The target is the DUF3572 domain-containing protein from Pseudorhodoplanes sp.

Target sequence: MLLGDLIRKFDDGNAALEALMSLNDLALVTRVEAAARENELPVGEYAARATRRYIDQASDEDWLTLIGQMARVTDPAEYFLRQALAQALAGKFG

Starting binder: SLSRSERIERMLEYMFEHPIEVVEALPDGRAVFVDAETGEETTLTFRQAMDIYSRLWDEERAAQ

In silico complex, binder last:
């Protein structure tokens, strides 16, 4: 998966849902579903908004750390999605 | 003119295709970017990398 395509995919709730499900992480999906329900959003839309907000609000330093870690992992897209969702679930970004 | 997120998207696409990796973050807010094929290193701020690599992406697209 191209990293630039990853950012574009998170503008689409269906694509974000597919990406979330592809992680094969039931615990994460359960937490995201609960948060989405609390915010009255479909799961895919919650995930898309969470990642878009992360992209838009991350500082330059946050981005450098993120990109540096993505170069060290087997699946950069998976790493990015996990970080964005973890931040939304912890920080209540929405 | 492009939004910040559009420039980041283009930067990431360029870095993946060439590939360019961030191998070190420095205390002063810069990072070391490495061309993984040649080993050539360039030290840049995030803003500098975003501007450079998004422009290079645009230039390659325009040349095709």
């Amino acid at each position: 998966m191209l990293l630039g395509d990853l950012i574009r995919k998170f503008d689409d709730g269906n694509a974000a849902l597919e990406a979330l499900m592809s992680l094969n992480d039931l615990a994460l999906v359960t937490r995201v579903e609960a948060a989405a329900r609390e915010n009255e959003l479909p799961v895919g839309e919650y995930a898309a908004r969470a990642t878009r907000r992360y992209i838009d609000q991350a500082s330059d330093e946050d981005w450098l750390t993120l990109i540096g870690q993505m170069a060290r992992v087997t699946d950069p897209a998976e790493y990015f999605l996990r970080q964005a969702l973890a931040q939304a679930l912890a920080g209540k970004f929405g | 003119s492009l939004s910040r997120s559009e420039r980041i998207e283009r930067m990431l696409e360029y870095m993946f295709e060439h590939p360019i990796e961030v191998v070190e973050a420095l205390p002063d807010g810069r990072a070391v970017f490495v061309d993984a094929e040649t080993g050539e290193e360039t030290t840049l701020t995030f803003r500098q990398a975003m501007d450079i690599y998004s422009r290079l992406w645009d230039e390659e697209r325009a040349a095709q």

All structures and binding outcomes here are computed predictions, and none comes from an assay.

Trial 1 makes the edit E9->A in the binder's first helix, and it is favored by the calculation. The glutamate lies against target G4 and forms a salt bridge with target R8. Alanine gives up the bridge but packs against target I7 and R8, which suggests that nonpolar contact suits this spot better than a charge pair. The edit enters the baseline, the best design so far.

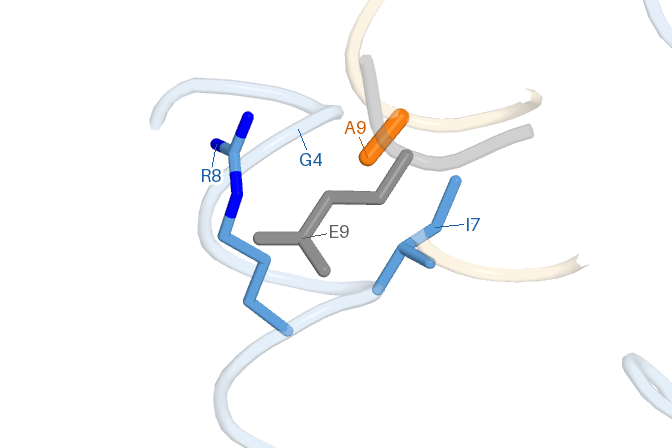
E9->A beside target G4, I7 and R8, with the old side chain gray, the new one orange and target residues blue. In every panel, a dashed line is a polar contact in that particular model; only those that persist from model to model count as bonds in the text.

Trial 2 pairs E6->Q with I8->V, both in helix 1, and ranks worse. Glutamine loses the salt bridge to target R8 and finds no lasting partner. Valine still meets target W63, though with a smaller side chain, and binder S5 now touches target I55. Either the lost charge or the reduced bulk could be responsible, and neither edit is kept.

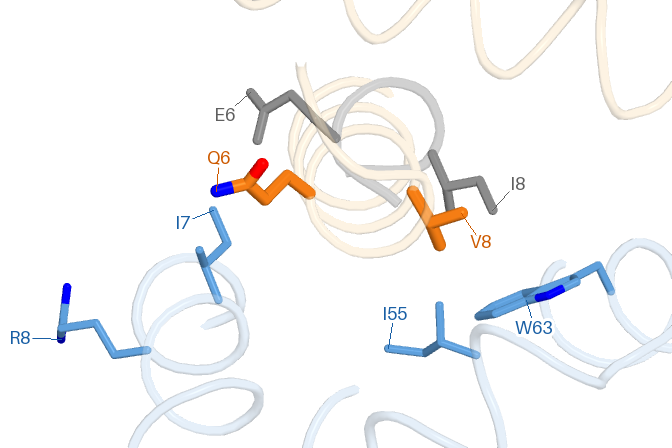
I8->V and E6->Q with target I7, R8, I55 and W63.

Trial 3, E13->N with E17->S in helix 1, is predicted to boost binding greatly. Binder E13 pairs with target R8 but also sits near the like charge of target D5. The neutral asparagine hydrogen-bonds to D5 and to the backbone of target G4 and D5, and packs against target L2 and G4. Binder S17 only grazes target L2, which binder W57 now also reaches. Trading repulsion for hydrogen bonds is the likeliest explanation, though the edits are not tested separately. Both join the baseline.

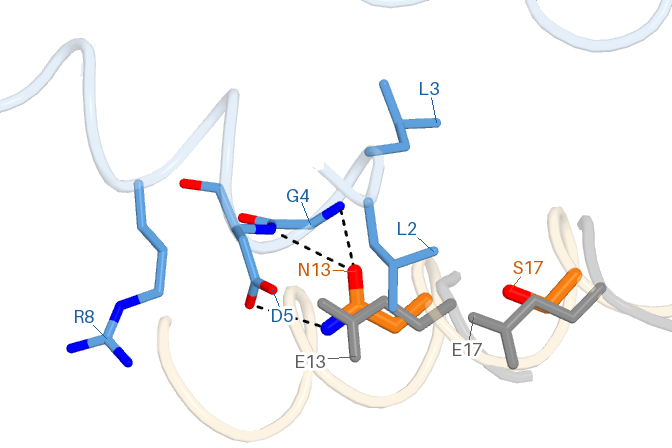
E13->N and E17->S with target L2, L3, G4, D5 and R8.

In trial 4, A25->R on the binder's first strand is predicted to be beneficial. Alanine has no stable contact with the target. Arginine reaches far enough to lie against target L64 and hydrogen-bond to target T65 and the backbone of E61. This added reach appears to outweigh the loss of contact between binder F46 and target I67, and R25 is carried forward.

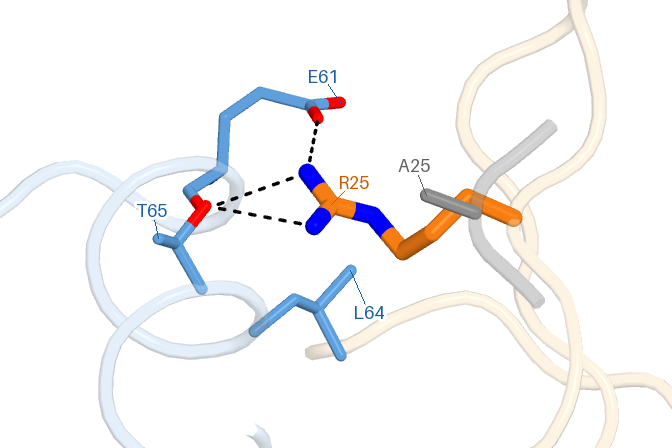
A25->R with target E61, L64 and T65.

Trial 5 combines N13->D with R25->L and is disfavored by the calculation. Aspartate gains a salt bridge to target R8 but loses the hydrogen bonds to target D5, plausibly because two carboxylates make poor neighbors. Leucine packs against target L64 and T65 without the arginine's hydrogen bonds. Both positions lose polar contacts, so the cost cannot be assigned to one, and the baseline stands.

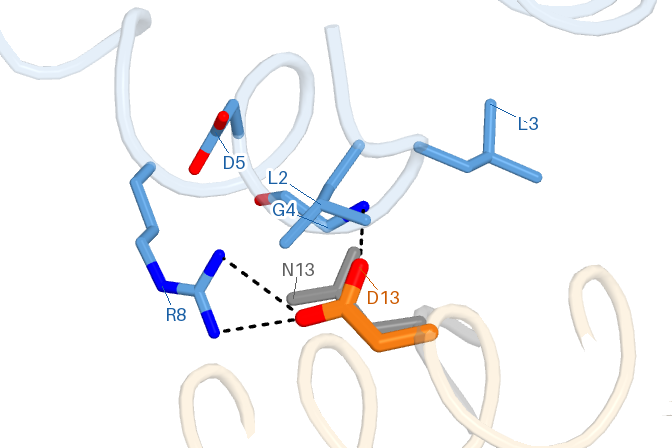
N13->D with target L2, L3, G4, D5 and R8.

Trial 6 introduces R4->Q and F16->L in helix 1, a pair predicted to be highly damaging. Glutamine drops the salt bridge to target D60 and just brushes target I55, although binder R47 takes up a bridge to D60. The F16 ring covers target L3, I67, M70 and A71, whereas leucine reaches only target P76. Uncovering that hydrophobic patch probably contributes to the loss. The pair is discarded.

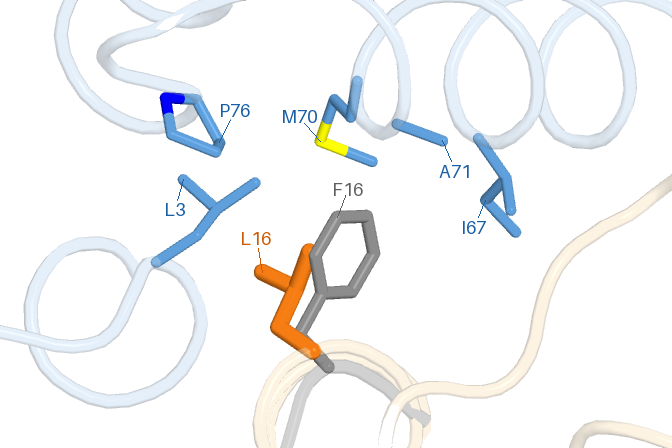
F16->L with target L3, I67, M70, A71 and P76.

Trial 7, I8->V with L12->Y, ranks far worse. In the baseline, binder I8 rests on target W63 and binder L12 sits among target L3, I67 and M70. The variant has no reliably predicted binding mode, so its contacts cannot be read. A large, hydroxyl-bearing ring may not fit the leucine's place, though the valine may share the cost. Neither edit is retained.

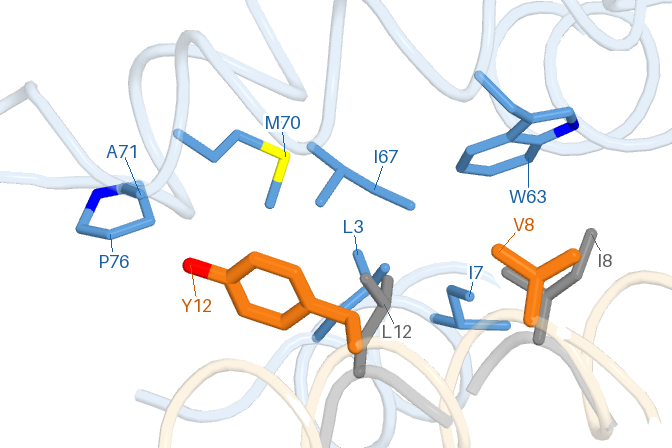
L12->Y and I8->V with target L3, W63, I67 and M70.

Trial 8 tries A9->N along with W57->F in helix 2, and is predicted to diminish binding sharply. Asparagine at 9 keeps contact with target G4 and hydrogen-bonds to the backbone of target D5, while binder N13 loses its own bonds to D5. The two amides may be competing for one site. Phenylalanine at 57 also loses the tryptophan's contact with target L2, so there is more than one possible cause. The baseline is unchanged.

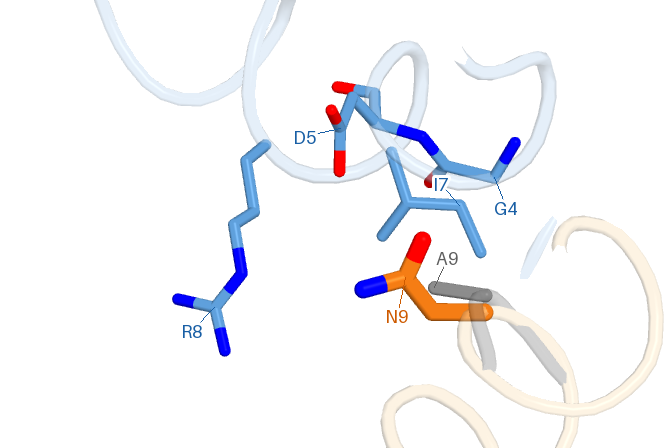
A9->N with target G4, D5, I7 and R8.

Trial 9 makes R4->Y and L12->K, which together are predicted to be severely deleterious. The calculation cannot place this binder on the target with confidence. Tyrosine cannot reproduce the salt bridge from binder R4 to target D60, and lysine would bring a charge among target L3, I67 and M70, where shedding its water would be costly. Both are plausible causes, and both edits are dropped.

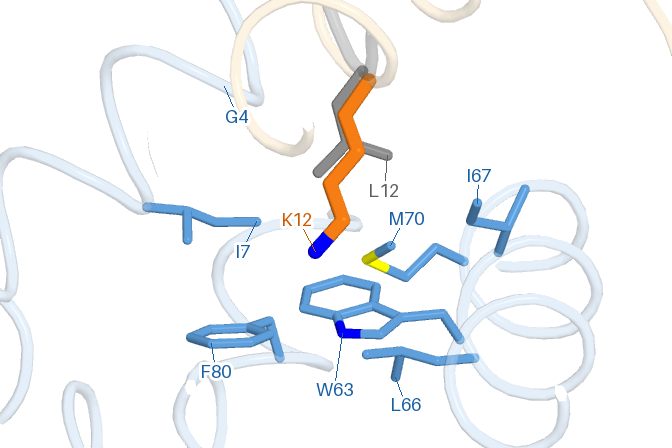
L12->K laid onto the earlier design's pose, with target I7, W63, I67 and M70.

Trial 10, A9->F with R55->E in helix 2, is predicted to be advantageous. Alanine at this point touches target G4 and R8, and the phenylalanine ring extends that contact to target I7 and I55. Binder position 55 has no lasting target contact as either residue. The broader nonpolar packing is thus the more likely source of the gain, though an effect of the charge reversal is not excluded. Both edits pass into the baseline.

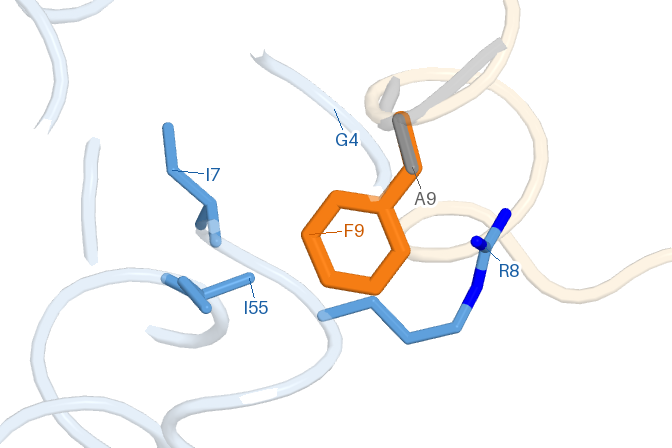
A9->F with target G4, I7, R8 and I55.

In trial 11, the single edit F46->H in helix 2 ranks worse. Histidine packs against target D60, W63 and L64 just as phenylalanine does, and adds a hydrogen bond to D60. The contact pattern alone does not explain the decline. A reasonable inference is that a polar ring costs more to bury beside W63 and L64 than the new bond repays. F46 stays.

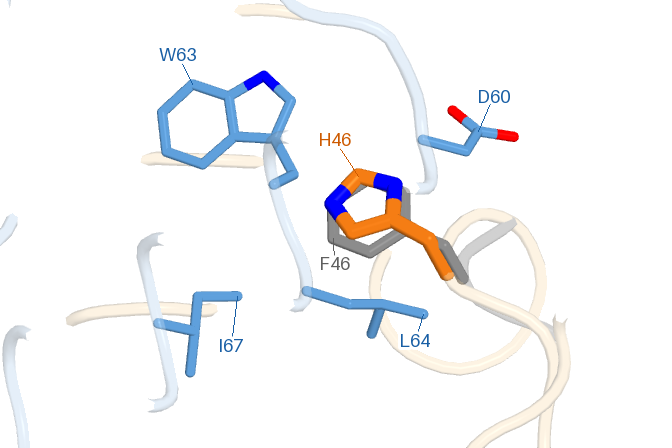
F46->H with target D60, W63, L64 and I67.

Trial 12 pairs R25->I with R61->V in helix 2 and is predicted to be neutral. Isoleucine exchanges the arginine's hydrogen bonds for packing on target L64 and T65, while binder M11 picks up target I67 and binder F33 picks up L64. Binder position 61 makes no consistent target contact before or after. Packing seems able to replace hydrogen bonding at 25, which points to N13->D as the likelier problem in trial 5. The baseline does not change.

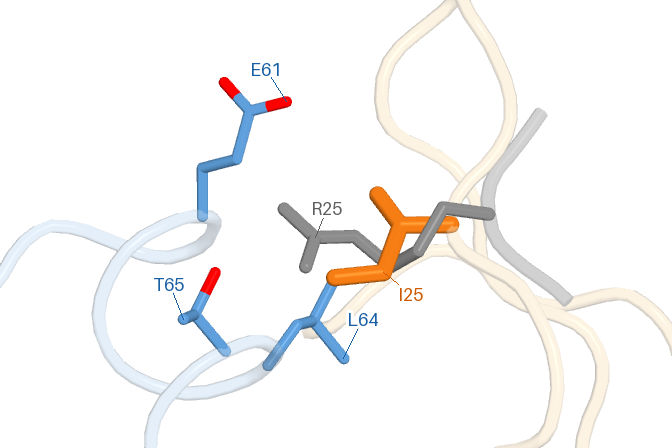
R25->I with target E61, L64 and T65.

Trial 13, E6->Y with L12->F, is strongly disfavored by the calculation. Tyrosine gives up the salt bridge to target R8 and leans on target I7. Leucine at 12 touches target I67, and phenylalanine adds target L3, W63 and M70. However, binder F9 loses its packing on target R8 and binder N13 its packing on target G4. The extra bulk may shift helix 1 out of its best seat, so a wider set of contacts need not mean a better fit. Neither edit is adopted.

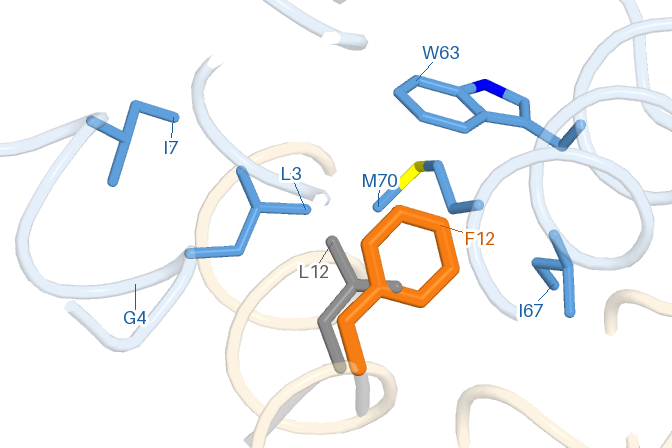
L12->F with target L3, G4, I7, W63, I67 and M70.

Trial 14 makes N13->F and F46->R, and ranks much worse. No dependable bound arrangement emerges. The phenylalanine side chain cannot make the asparagine's hydrogen bonds to target G4 and D5, and arginine puts a charge where a nonpolar ring meets target W63 and L64. Either mismatch could unseat the binder, and the pair is set aside.

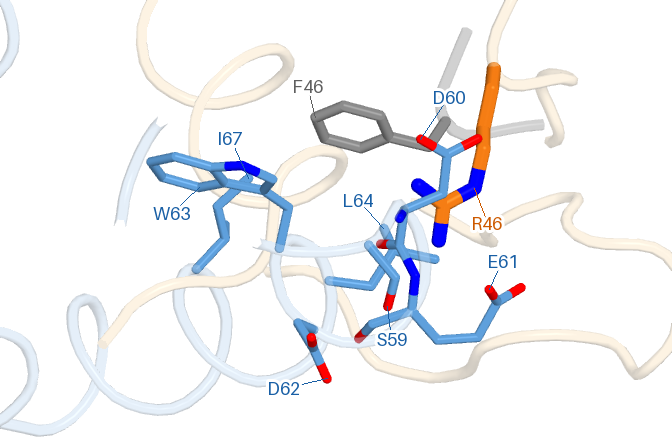
F46->R laid onto the earlier design's pose, with target D60, W63, L64 and I67.

In trial 15, R10->H in helix 1 is predicted to be tolerated, ranking about level with the baseline. Binder R10 lies near the like charge of target R8, whereas histidine only skims that residue. Binder M11 also gains contact with target I67. The apparent repulsion seems to cost little, perhaps because both long side chains can move in solvent. R10 remains.

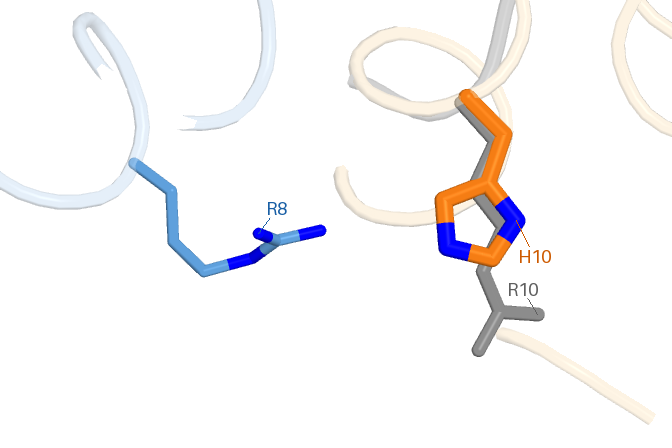
R10->H with target R8.

Trial 16 brings in I8->Y and F16->W, and is predicted to diminish binding substantially. Tyrosine keeps the contact with target W63 and adds target I55. Tryptophan still covers target L3, I67, M70 and A71 but loses target P76. These modest changes do not account for so large a drop, although the bigger rings may crowd the interface. Neither is carried forward.

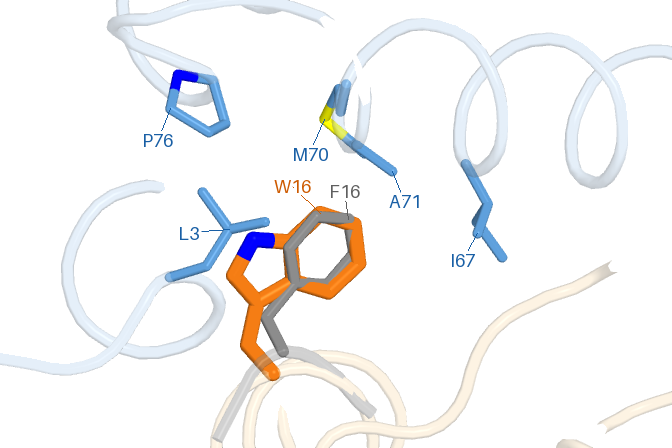
F16->W with target L3, I67, M70, A71 and P76.

Trial 17, R25->Q, ranks about the same as the baseline. Glutamine keeps the packing on target L64 and the hydrogen bond to target T65, but loses the bond to the backbone of target E61. Binder F33 gains contact with L64. Taken with the isoleucine result, this suggests that reaching L64 and T65 matters more than a positive charge. The baseline keeps R25.

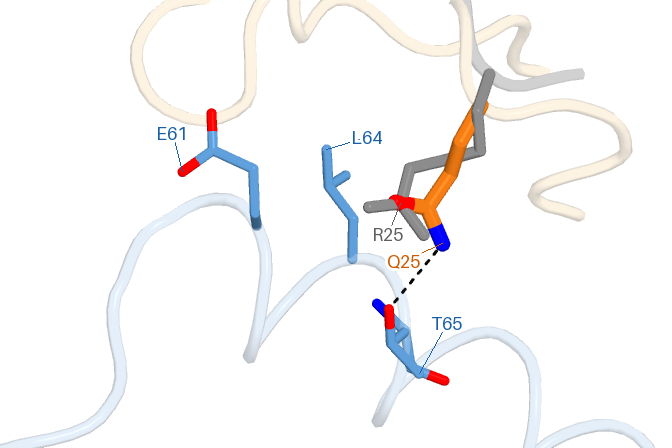
R25->Q with target E61, L64 and T65.

The best design overall is the one from trial 10, carrying E9->F, E13->N, E17->S, A25->R and R55->E. It ranks far better than the starting binder, and its interface is predicted with confidence.

Final binder: SLSRSERIFRMLNYMFSHPIEVVERLPDGRAVFVDAETGEETTLTFRQAMDIYSELWDEERAAQ

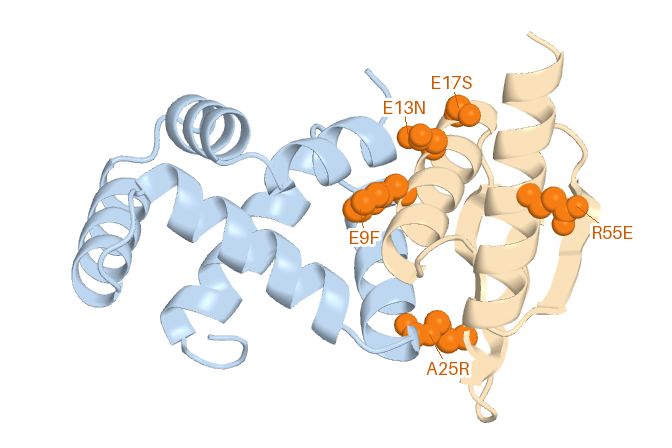
The final complex, with the target pale blue, the binder pale orange and side chains that differ from the start as orange spheres.

Against this target, the predictions favor a closely fitted hydrophobic face on binder helix 1: I8 on target W63, F9 across target G4, I7, R8 and I55, L12 on target I67, and F16 over target L3, I67, M70, A71 and P76. Position 9 appears to have room for a ring. Every variant that alters 8, 12 or 16 ranks worse, though each carries two edits. Binder F46 adds a nonpolar ring against target W63 and L64, where even histidine is disfavored, and binder W57 covers target L2.

Among polar contacts, the predictions favor a small neutral amide at binder 13 that bonds to target G4 and D5. Binder 25 appears to need a side chain that reaches target L64 and T65, with arginine, glutamine and isoleucine faring alike. The salt bridges from binder R4 to target D60 and from binder E6 to target R8 are prudent to keep, although neither is tested alone. The calculations argue for avoiding negative charge beside target D5, an amide at binder 9 next to N13, buried charge at 12 or 46, and larger rings at 8, 12 or 16.